Designing a minibinder against Eubacterium Gp10

The target was the Gp10 protein from Eubacterium: MFKLEDISEKVFDALVYLQHPDKQVVFESWYRQDIDLTHIVFQQIEETPKSFADDEIESVEHVVSVDVFGKDSREVHKMKVDAIKYMRNAGFVWTGTGYEYLREIDYYHQELKFYYLEEL

The starting design was an 87-residue minibinder: MSDEEFRDAAFILVYRIKYRLEKIVSREENPDVFNSADSVLYNVNKVSMKELRRMLEGLFDYSWDVYLRTRDERLKELNEELKRLLQ

Computed backbone of the complex, before any changes:
Amino acid sequence: MFKLEDISEKVFDALVYLQHPDKQVVFESWYRQDIDLTHIVFQQIEETPKSFADDEIESVEHVVSVDVFGKDSREVHKMKVDAIKYMRNAGFVWTGTGYEYLREIDYYHQELKFYYLEEL
Amino acid sequence: MSDEEFRDAAFILVYRIKYRLEKIVSREENPDVFNSADSVLYNVNKVSMKELRRMLEGLFDYSWDVYLRTRDERLKELNEELKRLLQ
């Protein structure tokens, strides 16, 4: 039976260990500007079927973005390191990192990219 | 399992249940299960172990009812994990 994994839930499950007891800090695809804590927004940015025979899909490649935001560079770095650890433990491959500092709002941003090959 | 380990496990599992619930049912139509999950998350480190276990048992009953209405297999798996945590 053909059944795709819910990659968004897989990412959430991997990152749930970063949640705080008082306030949610890991979010799927939702833009958040009202959070003063260091936090994560994640989303799947690519889902690509792969086939080596014309009519058969043998695998699906997934690319996921895990974005860490915060006003304290040390906290952002720690959450980045922890996120990479948890995502790797869940079977994702860390493929790259983008960095920016948003001077206007004094905000640090680490964009982490991950790859996951789903074999069918 | 130590009390601290139990509280950590409960916190993680209830967040996973809440995430799944949000994907399969509306909060407006299912206020009891969401209020229960939210209450556990808020209180997981603030109440006695006896009270925490009671709250988790209540959540399990509500979440199992959601499973019976939706037949969502992932929610069933999560509910079974909660049952195992409670012994």

The site centred on a target helix carrying acidic E9 and D13 alongside F12, V16 and Y17. Nearby on the target lay D6, the strand residue E28 and a loop from Q19 to Q24. The binder met this surface mainly with its first helix. Structures and outcomes alike came from computation, with nothing measured in a laboratory. Each trial made swaps in the working design, the best one so far.

Trial 1 introduced I12V, Y19G, K23E and L41M, and predicted binding was far looser. No reliable pose emerged. Glycine removed a ring that had rested on target F12, and glutamate may have repelled target D6, formerly the lysine's salt-bridge partner. The starting design was kept.

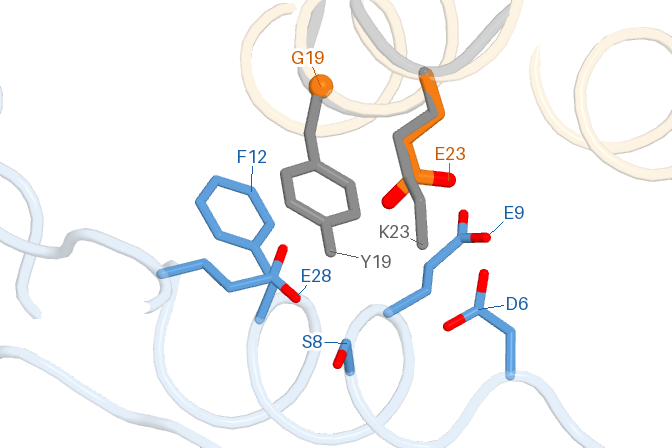
Y19G and K23E overlaid on the earlier pose, with old side chains gray, new ones orange and target residues, including D6, F12 and E28, blue. These views use one predicted model apiece and draw its polar contacts as dashes; a bond that most other predictions lack is treated as absent in the text.

In trial 2, I12L and R16H greatly reduced predicted engagement. The binder's placement became uncertain. Histidine, shorter than arginine and mostly neutral, probably could not maintain the salt bridge to target D13.

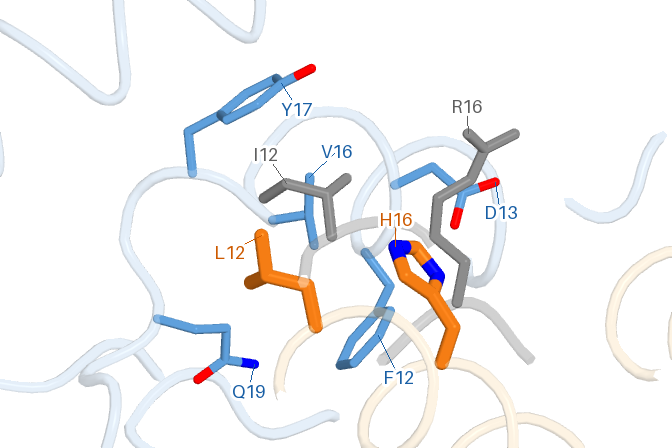
R16H and I12L beside target D13, V16 and Y17.

With I12K, Y19V, R20K and L41M in trial 3, the binder was predicted to bind far less tightly. It found no dependable position, perhaps partly because lysine brought a charge to where isoleucine had covered target V16 and Y17.

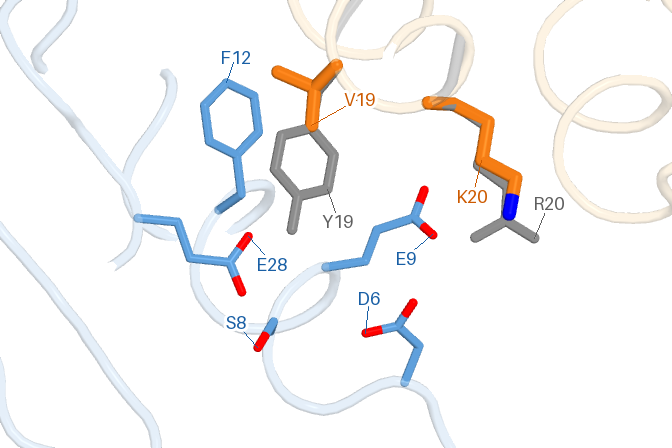
Y19V and R20K on the earlier pose, near target D6, E9 and F12.

Trial 4 introduced F11K and N79T, and predicted binding was far tighter. Phenylalanine had lain against target Q19, H20 and P21, which lysine only grazed, while binder position 79 stayed off the interface. Binder Y15 gained contact with target F12, and binder Y19 a hydrogen bond to the target E9 backbone, although binder K46 lost its bridge to target D22. Removing the ring may have let the helix settle, but neither swap was tested alone. This became the working design.

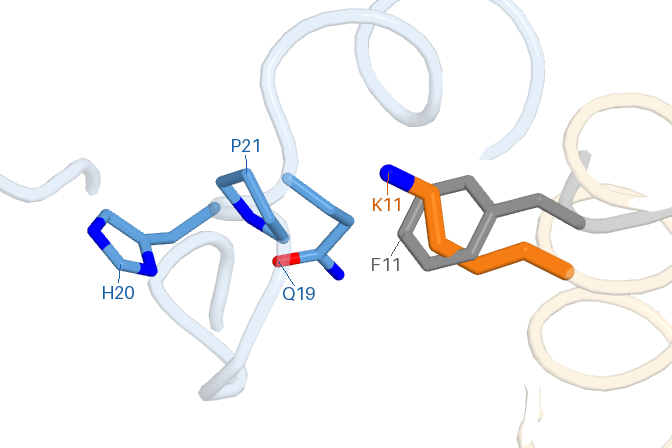
F11K beside target Q19, H20 and P21.

In trial 5, I12L, Y15Q, R20K and L78Y sharply reduced modelled engagement. No trustworthy complex formed. One possible cause was losing the binder Y15 ring, which had spanned target F12, V16, Q19 and Q24.

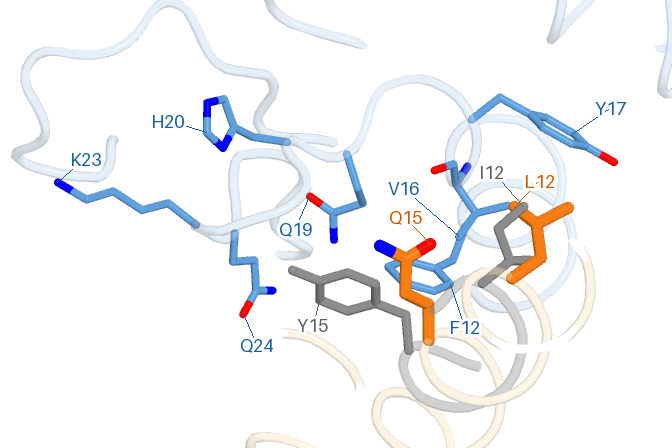
Y15Q and I12L beside target F12, V16, Y17 and Q19.

With R16L and R20Y in trial 6, the binder was expected to hold much less tightly. Its pose was unresolved, plausibly because neutral side chains could not replace the salt bridges to target D6, E9 and D13.

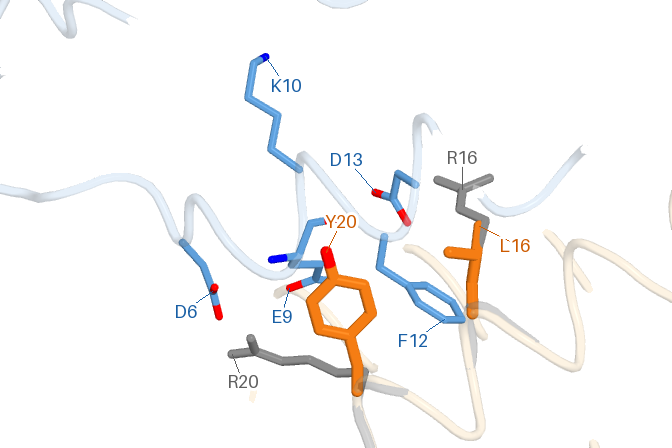
R20Y and R16L on the earlier pose, near target D6, E9 and D13.

Trial 7 brought in Y19H and R20K, and computed binding was far looser. Histidine kept the packing against target E9 and F12 and the hydrogen bond to E28, but lost tyrosine's bonds to the target backbone at S8 and E9. Lysine bridged target E9 but no longer D6. Shorter reach may explain both losses, which a new bridge from binder K23 to target E28 did not offset.

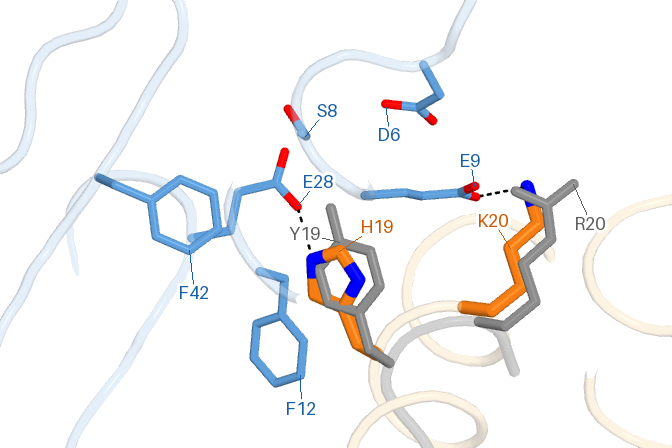
Y19H and R20K beside target D6, E9, F12 and E28.

In trial 8, Y15L, R16T, K46L and L78F greatly lowered predicted engagement. No convincing pose remained. The first two swaps were the likelier causes, since they removed a broadly packed ring and a bridge to target D13, whereas the other positions had made little contact.

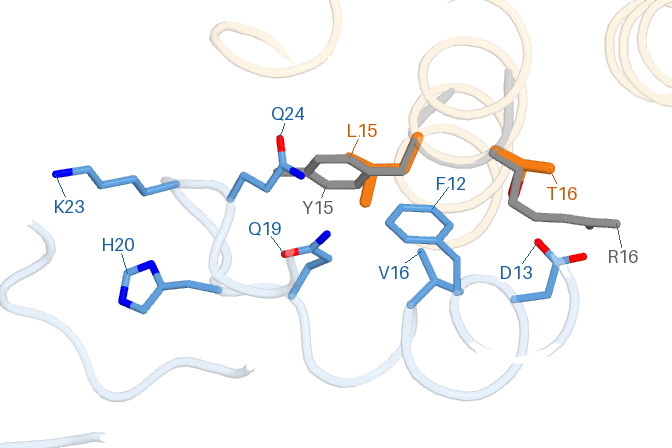
Y15L and R16T on the earlier pose, near target F12, D13 and V16.

With Y15W and R16M in trial 9, the binder was predicted to bind about as tightly as before. Tryptophan kept tyrosine's packing and hydrogen-bonded to the target H20 backbone. Methionine exchanged a salt bridge for packing against target D13 and V16. Binder K11 and V44 also settled against target P21, and binder K46 regained target D22. Gains and losses may have cancelled, and the swaps were not carried forward.

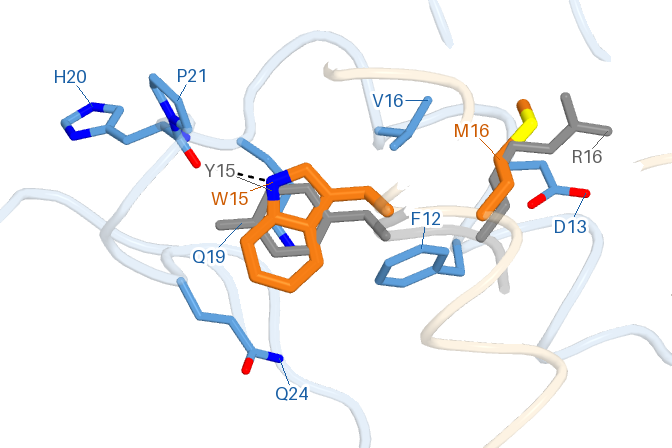
Y15W and R16M beside target D13, V16 and H20.

Trial 10 introduced Y15Q and R20H, and modelled binding was much looser. Glutamine hydrogen-bonded to target Q19 but lost Q24. Histidine still reached target E9, without arginine's salt bridges, and binder I12 slipped off target V16. The new hydrogen bonds seemed poor compensation.

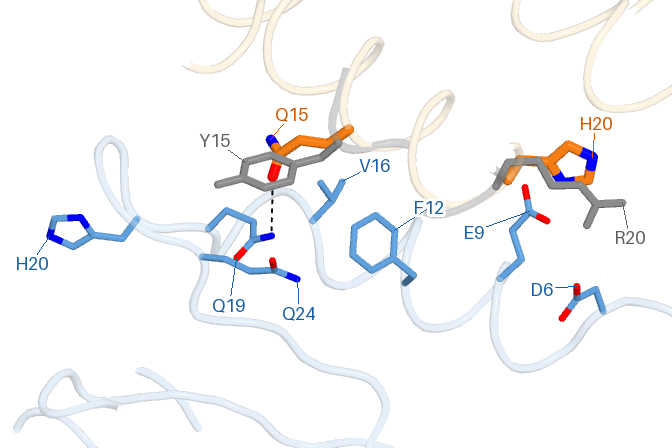
Y15Q and R20H beside target D6, E9, Q19 and Q24.

In trial 11, I12Y and R16Y strongly reduced computed engagement. The binder could not be placed reliably. Two rings a helical turn apart may have crowded the target surface around D13, V16 and Y17.

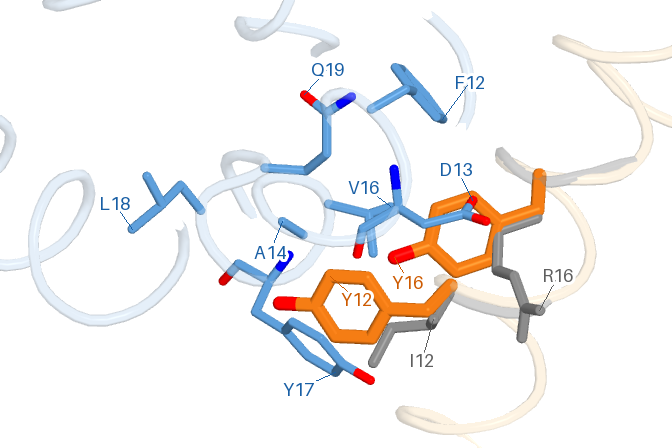
R16Y and I12Y on the earlier pose, near target D13, V16 and Y17.

With Y19I and R20Y in trial 12, the binder was predicted to hold far less tightly. No clear arrangement emerged, probably because isoleucine lacked the hydroxyl to bond with target E28 and tyrosine lacked the charge to pair with target D6 and E9.

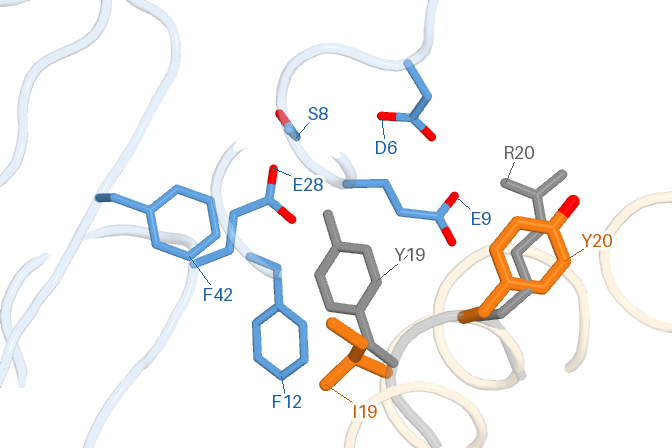
Y19I and R20Y on the earlier pose, near target D6, E9 and E28.

Trial 13 introduced Y15R, R20E, K23M and L78F, and predicted binding was far looser. The pose was uncertain. Both binder partners of target D6 were gone, and the new glutamate may have been repelled by that acidic patch.

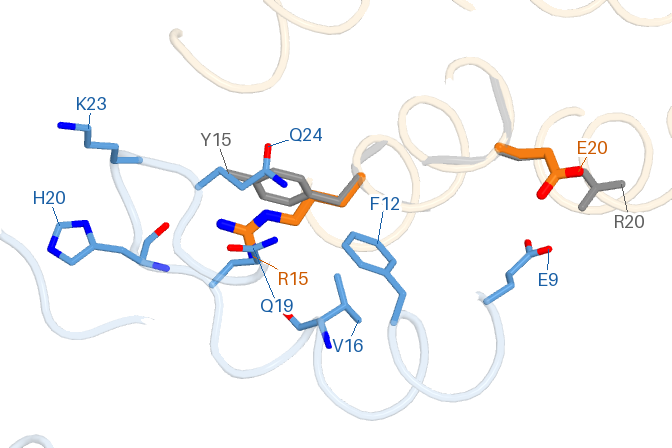
Y15R and R20E on the earlier pose, near target E9, F12 and V16.

In trial 14, I12F, R16Y, K23Y and R74H greatly weakened modelled engagement. With no dependable structure, added bulk and lost charge were both plausible causes, as the replaced basic residues had bridged target D6, E9 and D13.

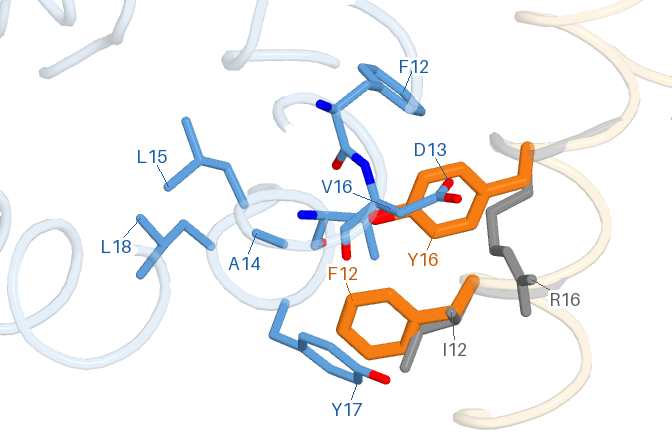
R16Y and I12F on the earlier pose, near target D13, V16 and Y17.

With Y15F and Y19L in trial 15, the binder was expected to bind far less tightly. It had no well-defined position. Leucine could not reproduce tyrosine's hydrogen bond to target E28, though losing the hydroxyl of binder Y15 may also have mattered.

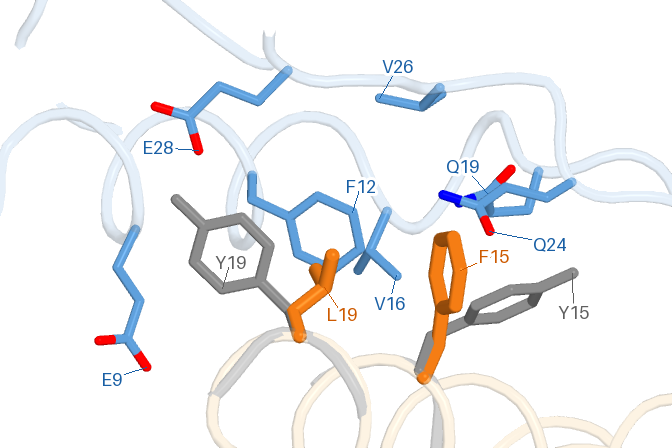
Y15F and Y19L on the earlier pose, near target F12, Q24 and E28.

Trial 16 brought in Y15Q and K23N, and computed binding was much looser. Glutamine retained target V16 and Q19 but lost F12 and Q24, while asparagine gave up the bridge to target D6. New hydrogen bonds from binder R16 to target Y17 and the D13 backbone apparently fell short of compensating.

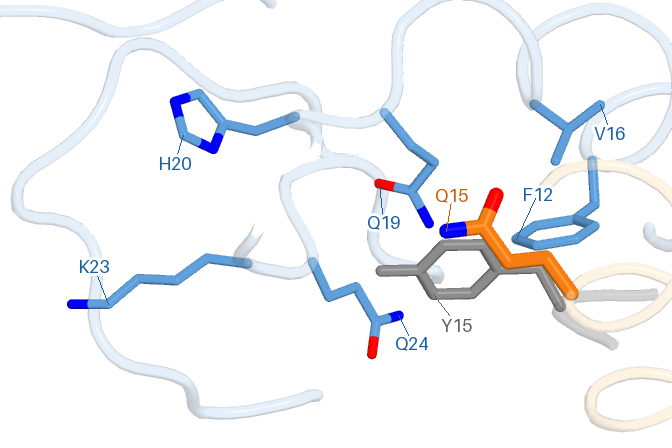
Y15Q beside target F12, V16, Q19 and Q24.

In trial 17, I12V and Y19W sharply reduced predicted engagement. Valine preserved contact with target V16 and Y17. Tryptophan lay against target S8, E9 and F12 without tyrosine's hydrogen bonds, and binder R20 lost its bridge to target E9, though binder K46 regained target D22. The contacts suggested that the larger ring was the problem.

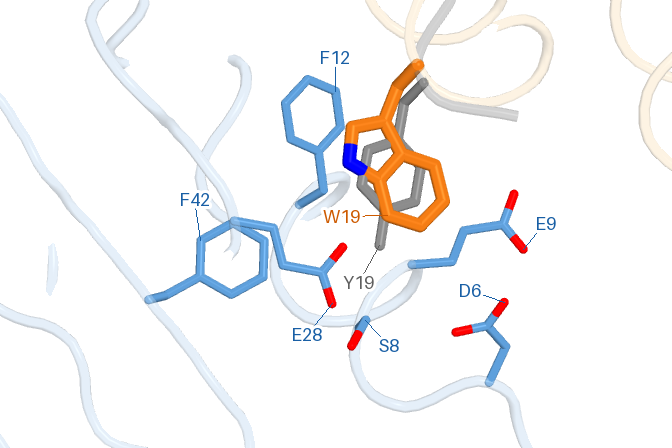
Y19W beside target S8, E9, F12 and E28.

With D8E, I12V, V44M and S63A in trial 18, the binder was predicted to bind more tightly. Methionine reached from the second helix to target P21, where the shorter side chain had made no steady contact. The new valine kept target V16 and Y17, glutamate brushed target Y17, and alanine stayed off the interface. Binder K11 also packed against target P21, while binder Y15 and R16 bonded to the target backbone at H20 and D13, respectively. Better coverage of the loop may have helped, but no swap was isolated. All four entered the working design.

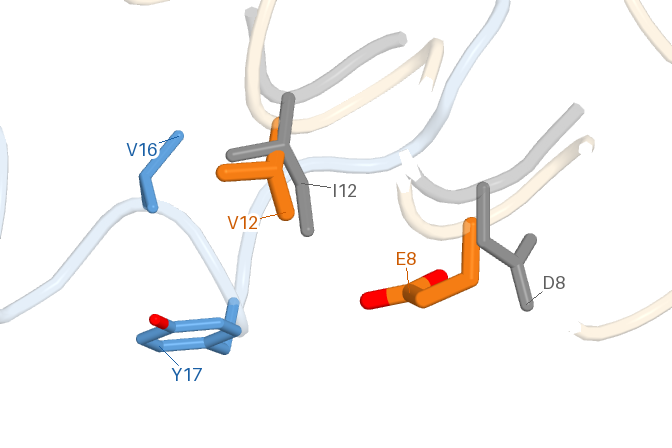
I12V and D8E beside target V16 and Y17.

Trial 19 introduced R20K and K46T, and predicted binding was looser. Arginine had bridged target D6 and E9, whereas lysine only skimmed E9. Threonine lost just a faint contact with target D22, so R20K was the likelier cause. A new bond from binder Y15 to the target P21 backbone did not make up the difference.

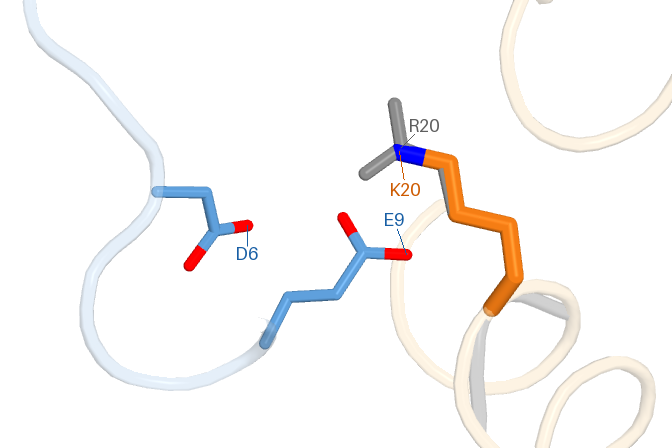
R20K beside target D6 and E9.

The best design came from trial 18 and carried D8E, F11K, I12V, V44M, S63A and N79T. Its interface was confidently modelled, and its predicted binding was far better than at the start.

Its sequence was: MSDEEFREAAKVLVYRIKYRLEKIVSREENPDVFNSADSVLYNMNKVSMKELRRMLEGLFDYAWDVYLRTRDERLKELTEELKRLLQ

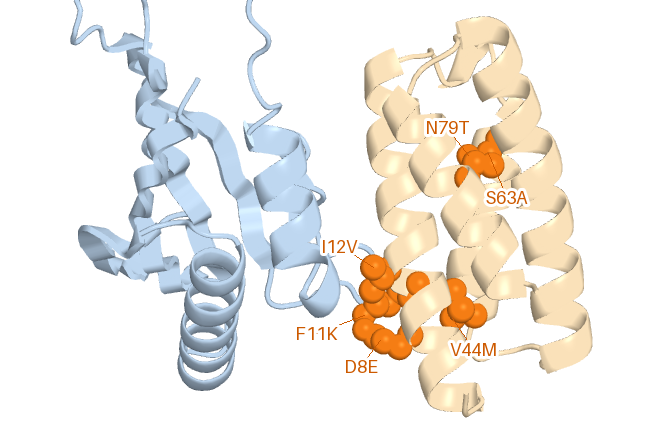
The final complex, with the target pale blue, the binder pale orange and side chains that differ from the start as orange spheres.

Taken together, the predictions favored a first helix with aromatic residues at binder positions 15 and 19. Position 19 seemed to need tyrosine, which both covered target F12 and bonded to target E28 and the E9 backbone. Position 15 suited tyrosine, or tryptophan when paired with R16M. Compact isoleucine or valine at binder position 12 fitted target V16 and Y17, while flexible binder K11 and M44 flanked target P21.

The predictions also favored positive charge opposite target D6, E9 and D13, supplied by binder R16, R20, K23 and R74, with arginine apparently preferred over lysine at position 20. Because swaps always came in groups, these preferences remained inferences. The changes to avoid appeared to be acidic or neutral residues at binder positions 20 and 23, bulk or charge at 12, loss of the ring at 15, and replacement of the tyrosine at 19.